Biochemist: The target is a type II toxin-antitoxin system HicB family antitoxin from a Polyangiaceae bacterium.

Its sequence is: MKSGRGVRVVRQDDGKLAARLPGRPECVGYGTTDVEAIAELFAVRTELEGHDAPRLRPADDGGWWAESARHPGCTARGETPAEAIAAVRRMEERWR

The starting minibinder is: SNEETTELYVVEVGEEGETRILEVKLGNNEVTVYILKIEKVGDIYDVTVEVEVDEDSDLSDADIFALVAAVLHLYLDIPNARVPLVIRRIKKR

Co-folded model of the target and the binder:
């Protein structure tokens, strides 16, 4: 396809920006600029498409839980998917 | 002056030899991305890229690196690459 689908960046009520791809609600990046939000989006997508991608789920308080694919029970919470993934990667380092 | 939704668009506008040329638009910013070479060495992609951007653009070099990474991921399905990148800031008319 010669023209590609774009990322949509939507300004939230608090002024922060959210960058999303269609069809993947956990694949979202945040920032104070559109480029910052897009950068976080693709960092999250890279992690979720990589080998041994962590599993994400929404937390009851509006944040996210990430569970390690390599270490059952290794979980971490973050305010955003990117933060939850980063947190679980740090937990994995300490697992050993 | 206020933008409520912004889209990142990538359009391949042509080829010159082995070079692929993409136009990338993000709001009022337009970046021309020249993909000069894609080489896979082992498990790592090595993608040589040159970028042209308006000298009046408010995109930093870090912004441009991030946009190039997004473009490689989105348009070429290369999510993890080493990118030797040259950024040229030029006057556009």

Every structure and binding effect we discuss is computed rather than measured.

Would A70G in the binder be expected to raise or lower binding relative to the start?

Structural biologist: Lower it, the prediction says. A70, on the binder's first helix, rests against target F42, and with glycine no reliable binding pose emerges. Losing the methyl group probably removes a hydrophobic contact and loosens the helix.

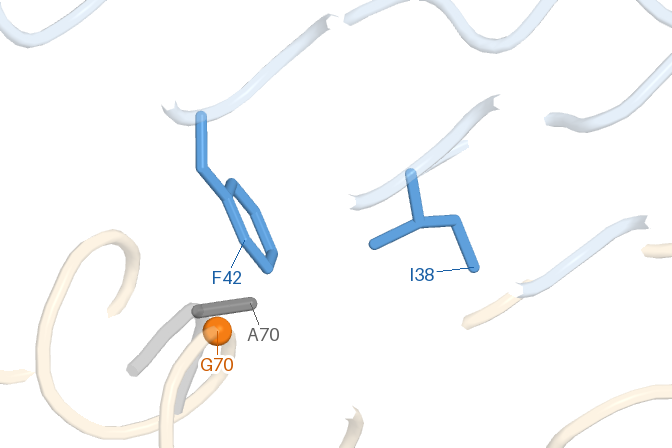
A70G near target I38 and F42, with the old side chain gray, the new residue orange and target residues blue. The close-ups each come from a single predicted structure, whose polar contacts are dashed; some don't hold up in repeat predictions, and the text doesn't count them.

Biochemist: Tell me whether L74I affects binding.

Structural biologist: It seems to: predicted binding weakens. Binder L74, one helical turn further on, also touches target F42, and the mutant cannot be placed with confidence. Isoleucine is similarly hydrophobic but branches nearer the backbone, so shape may matter here.

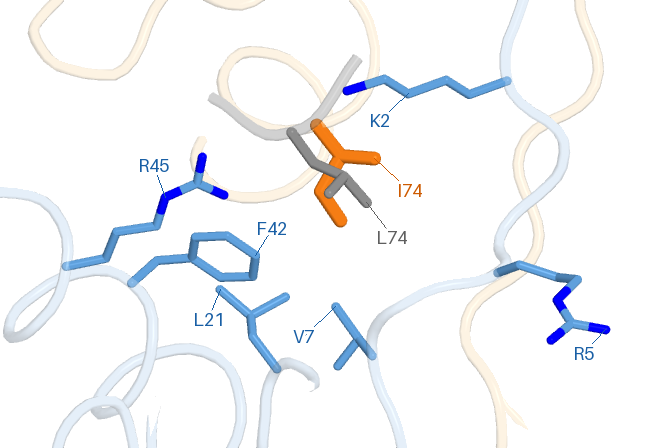
L74I with target residues including V7, L21, F42 and R45.

Biochemist: Would A70E outcompete the working design, our best so far?

Structural biologist: No, it is predicted to lose, and its position on the target becomes uncertain. Glutamate brings a longer, charged side chain to the ring of target F42, where shedding water would presumably be costly.

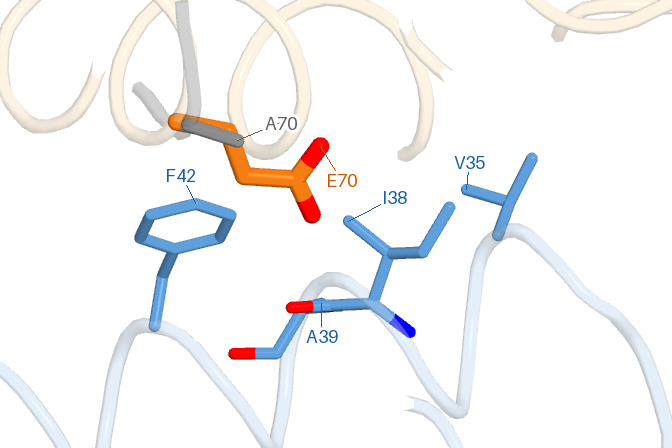
A70E with target V35, I38, A39 and F42.

Biochemist: Does L74A bring about stronger binding?

Structural biologist: No, computed binding weakens, with no dependable pose. Alanine suits a helix, but is probably too short to replace leucine's contact with target F42.

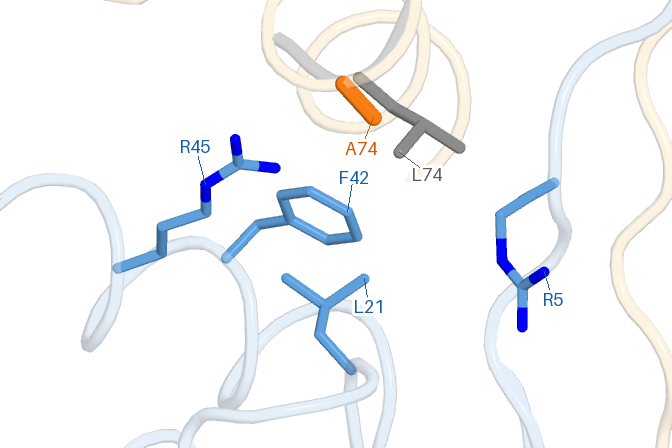
L74A overlaid on the earlier design's pose, with target R5, L21, F42 and R45.

Biochemist: Predict the effect of L74E on complex formation.

Structural biologist: It is predicted to be disfavoured, and no clear arrangement emerges. Target R5 and R45 are nearby, but any attraction to them apparently cannot replace leucine's nonpolar contact with target F42.

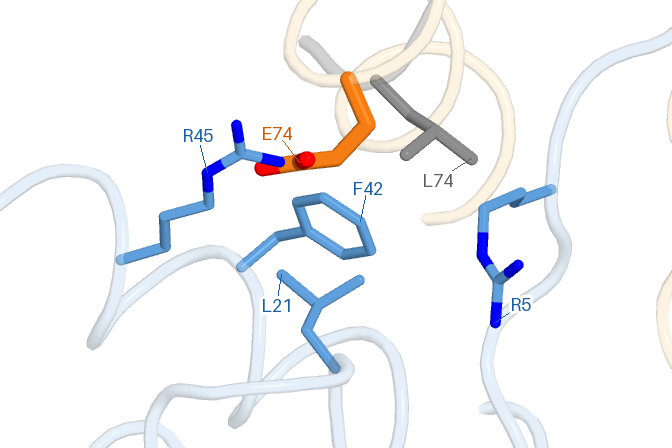
L74E overlaid on the earlier design's pose, with target R5, L21, F42 and R45.

Biochemist: Can I order L26K without worrying about losing binding?

Structural biologist: No, binding is expected to drop. L26, on the binder's second strand, lies against target D34 and I38. Lysine could in principle pair with the aspartate, but the mutant has no convincing pose. Hydrophobic cover for the isoleucine may matter more.

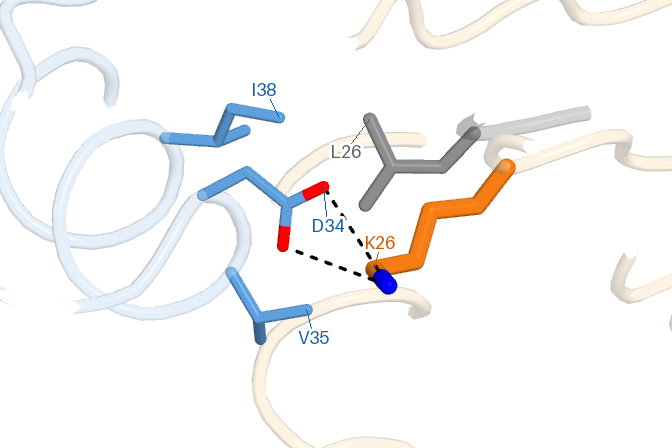
L26K with target D34, V35 and I38.

Biochemist: Would the opposite charge, L26E, raise or lower binding?

Structural biologist: Lower it, by prediction, again leaving the pose unresolved. Target D34 may repel glutamate, but since both charges lose, the simpler inference is that this site prefers a nonpolar side chain.

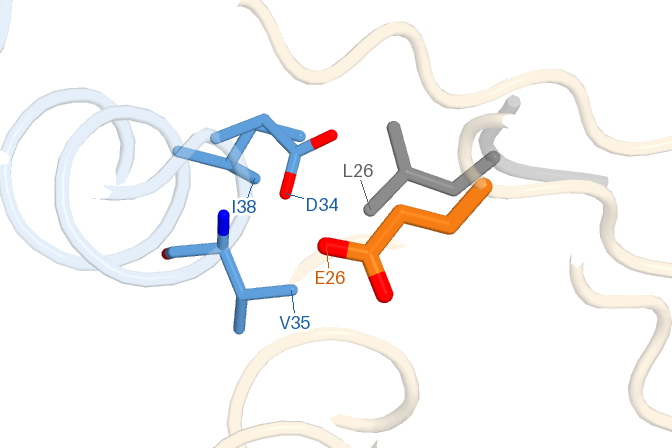
L26E overlaid on the earlier design's pose, with target D34, V35 and I38.

Biochemist: Tell me whether E12S affects binding.

Structural biologist: It appears to: modelled binding weakens. E12, on the binder's first strand, only grazes target K2, yet the serine mutant has no trustworthy placement. Lost charge attraction could contribute, though so faint a contact doesn't explain the result.

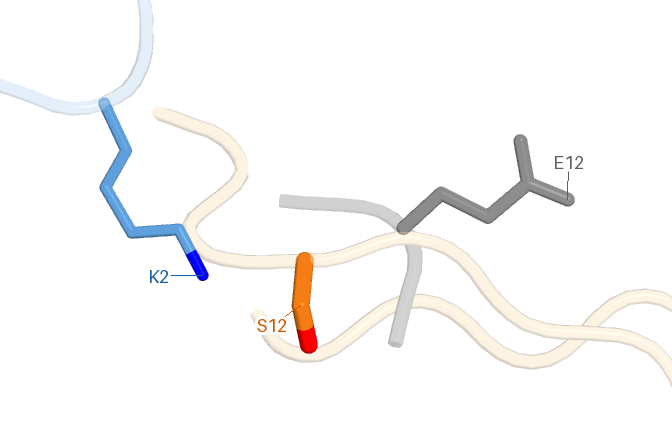
E12S with target K2.

Biochemist: Would A70W outcompete the working design?

Structural biologist: No, it would be expected to lose. Tryptophan might offer target F42 more surface than alanine does, but no credible complex results. There is probably too little room for its rings.

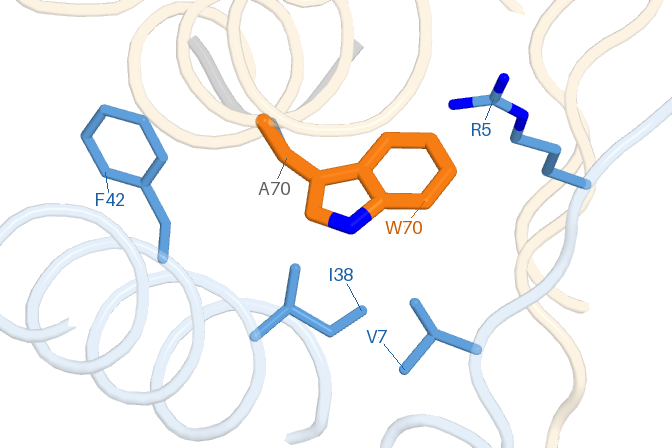
A70W with target R5, V7, I38 and F42.

Biochemist: Does E4Q bring about stronger binding?

Structural biologist: No, predicted binding is about the same. Either residue in this binder loop only brushes target V9, V10 and R11, so the charge seems dispensable in this design. Binder Y75 loses its hydrogen bond to the backbone of target M1, at no evident cost. The starting sequence remains the working design.

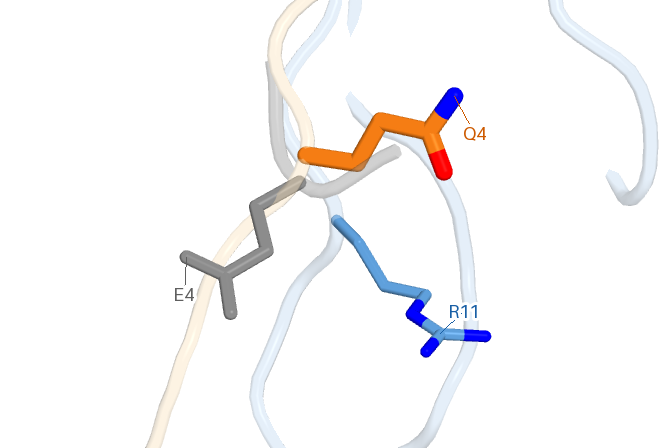
E4Q with target R11.

Biochemist: Predict what L8K does to complex formation.

Structural biologist: It is predicted to be disfavoured. Binder L8 pairs its backbone with target V7 while its side chain meets target V7 and I38. With lysine the docking is uncertain, plausibly because a charge sits poorly in that hydrophobic patch.

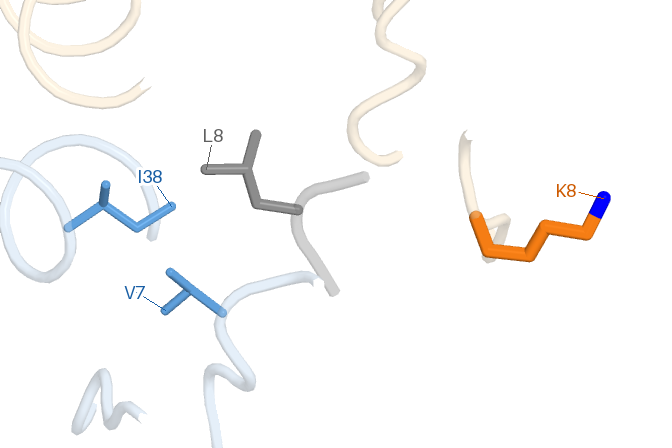
L8K overlaid on the earlier design's pose, with target V7 and I38.

Biochemist: Can I order V10R without risking binding?

Structural biologist: No, computed binding drops, and no reliable pose remains. Binder V10 makes a backbone hydrogen bond with target G4, which arginine could also make, so the contacts don't explain this. Valine may help keep the strand in shape.

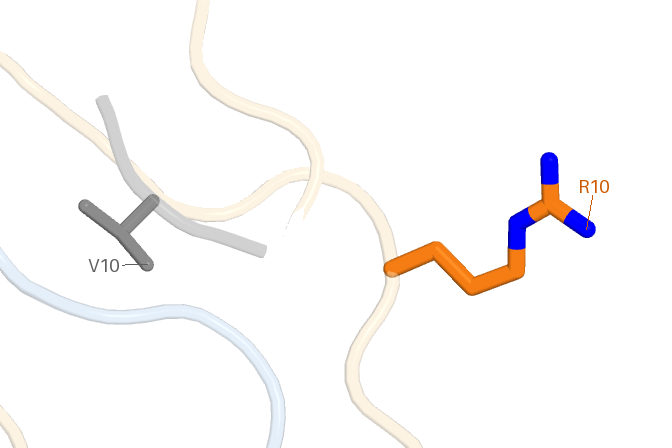
V10R overlaid on the earlier design's pose, with no target residue close enough to draw.

Biochemist: Relative to the working design, would Y9F raise or lower binding?

Structural biologist: Raise it, and by a large predicted margin. Y9, on the binder's first strand, hardly reaches target G4, whereas phenylalanine settles against target R5. Binder V11 gains contact with target S3, while binder Y75 loses its hydrogen bond to target M1. Removing the hydroxyl may let the ring lie more comfortably along the arginine's hydrocarbon stem. This mutant becomes the working design.

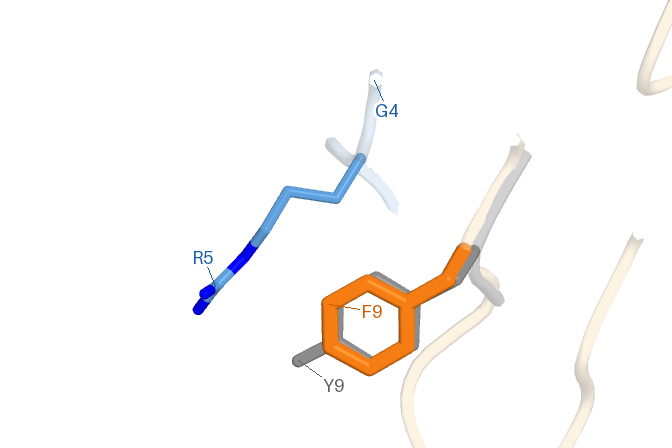
Y9F with target G4 and R5.

Biochemist: Tell me whether adding V11T affects binding.

Structural biologist: It seems to: predicted binding weakens sharply. Binder V11 nestles against target M1 and S3, whereas threonine only skims target G4. Some contacts form elsewhere, but binder E7 and H73 lose their packing against target R8 and T46 respectively, and binder E12 loses a backbone hydrogen bond with target K2. Threonine is nearly valine's shape, so its polarity is the likely problem.

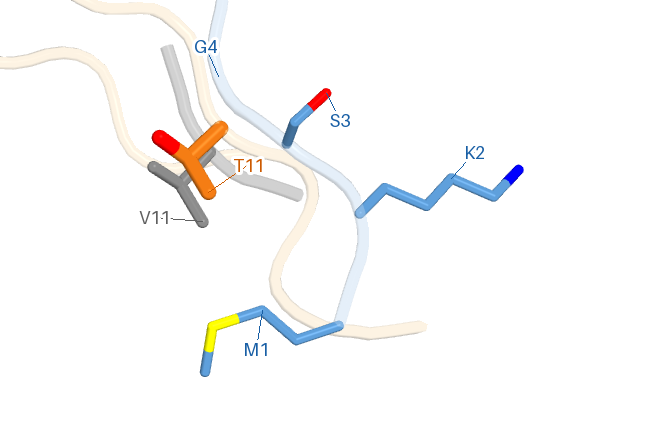
V11T with target M1, K2, S3 and G4.

Biochemist: Would the L8F mutant outcompete the working design?

Structural biologist: Yes, the prediction is that it would. Binder F8 keeps leucine's backbone bond to target V7 and its contacts with target V7 and I38; the larger ring may fill that patch better. Along the strand, binder T5 gains contact with target R8, binder V10 gains a backbone bond with target R5, and binder V11 shifts from target S3 to G4. Binder E12 loses its backbone bond with target K2. The working design is now L8F+Y9F.

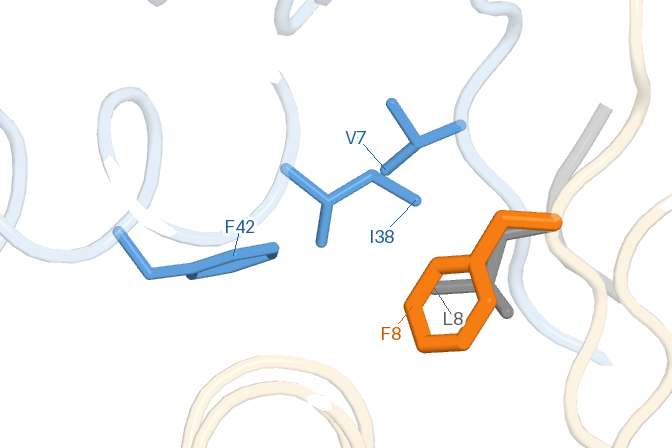
L8F with target V7, I38 and F42.

Biochemist: Does A70P bring about stronger binding than that?

Structural biologist: No, modelled binding weakens. Proline keeps alanine's contact with target F42 and adds target I38, which binder L67 now reaches too. These gains don't explain the loss. Proline lacks a backbone amide hydrogen and may distort the helix.

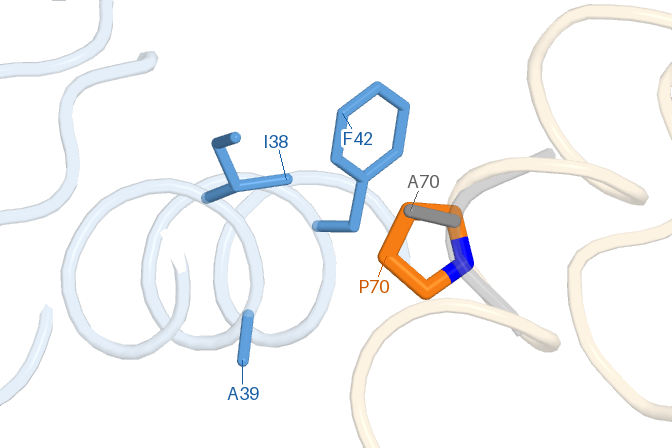
A70P with target I38, A39 and F42.

Biochemist: Predict the effect of E12Y on complex formation.

Structural biologist: It is predicted to be disfavoured. Binder E12 lightly touches target M1 and K2, while tyrosine finds no lasting partner. Binder F9 also loses contact with target G4 and R5, and binder V11 with target G4, suggesting that the substitution unsettles the neighbouring stretch of strand.

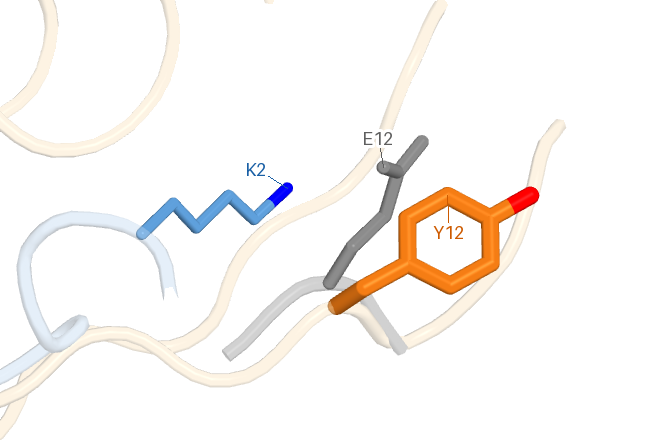
E12Y with target K2.

Biochemist: Which design comes out best overall?

Structural biologist: L8F+Y9F, which is predicted to bind far better than the start and has a confidently modelled interface.

Its sequence is: SNEETTEFFVVEVGEEGETRILEVKLGNNEVTVYILKIEKVGDIYDVTVEVEVDEDSDLSDADIFALVAAVLHLYLDIPNARVPLVIRRIKKR

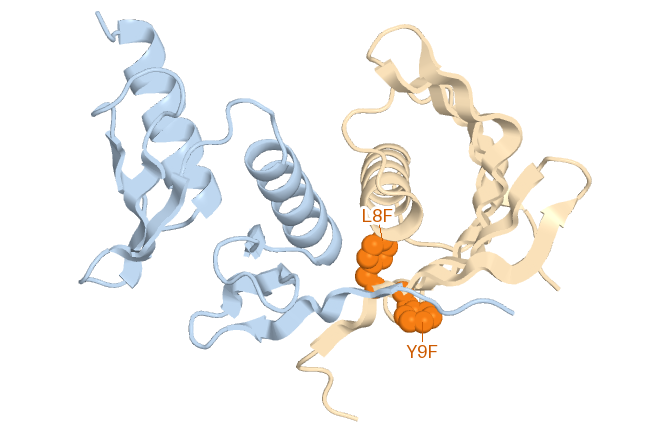
The whole final complex, with the target pale blue, the binder pale orange and the L8F+Y9F side chains as orange spheres.

Biochemist: What does this target want from a binder?

Structural biologist: The predictions favour a strand that pairs with the target's N-terminal strand, plus a helix lying against the target's helix. In the final model, binder E4, T6, F8 and V10 make backbone hydrogen bonds with target R11, V9, V7 and R5 respectively. The preferred binder side chains are phenylalanine at 8, against target V7 and I38, phenylalanine at 9, against target G4 and R5, and valine at 10 and 11.

Facing the target's helix, they favour a small alanine at binder position 70 and leucine at 74, both on target F42, with leucine at 26 against target D34 and I38. Binder D63 and L67 touch target V35, binder H73 hydrogen-bonds to target R45 and E49, and binder D77 forms salt bridges with target R5 and R45, though no mutant tests those four positions.

In the binder, the predictions argue against charge at 8, 10, 26, 70 or 74, a hydroxyl at 9 or 11, glycine, proline or great bulk at 70, and a shorter or differently branched side chain at 74. They also favour keeping glutamate at 12 over serine or tyrosine, even though its direct contact with the target is slight.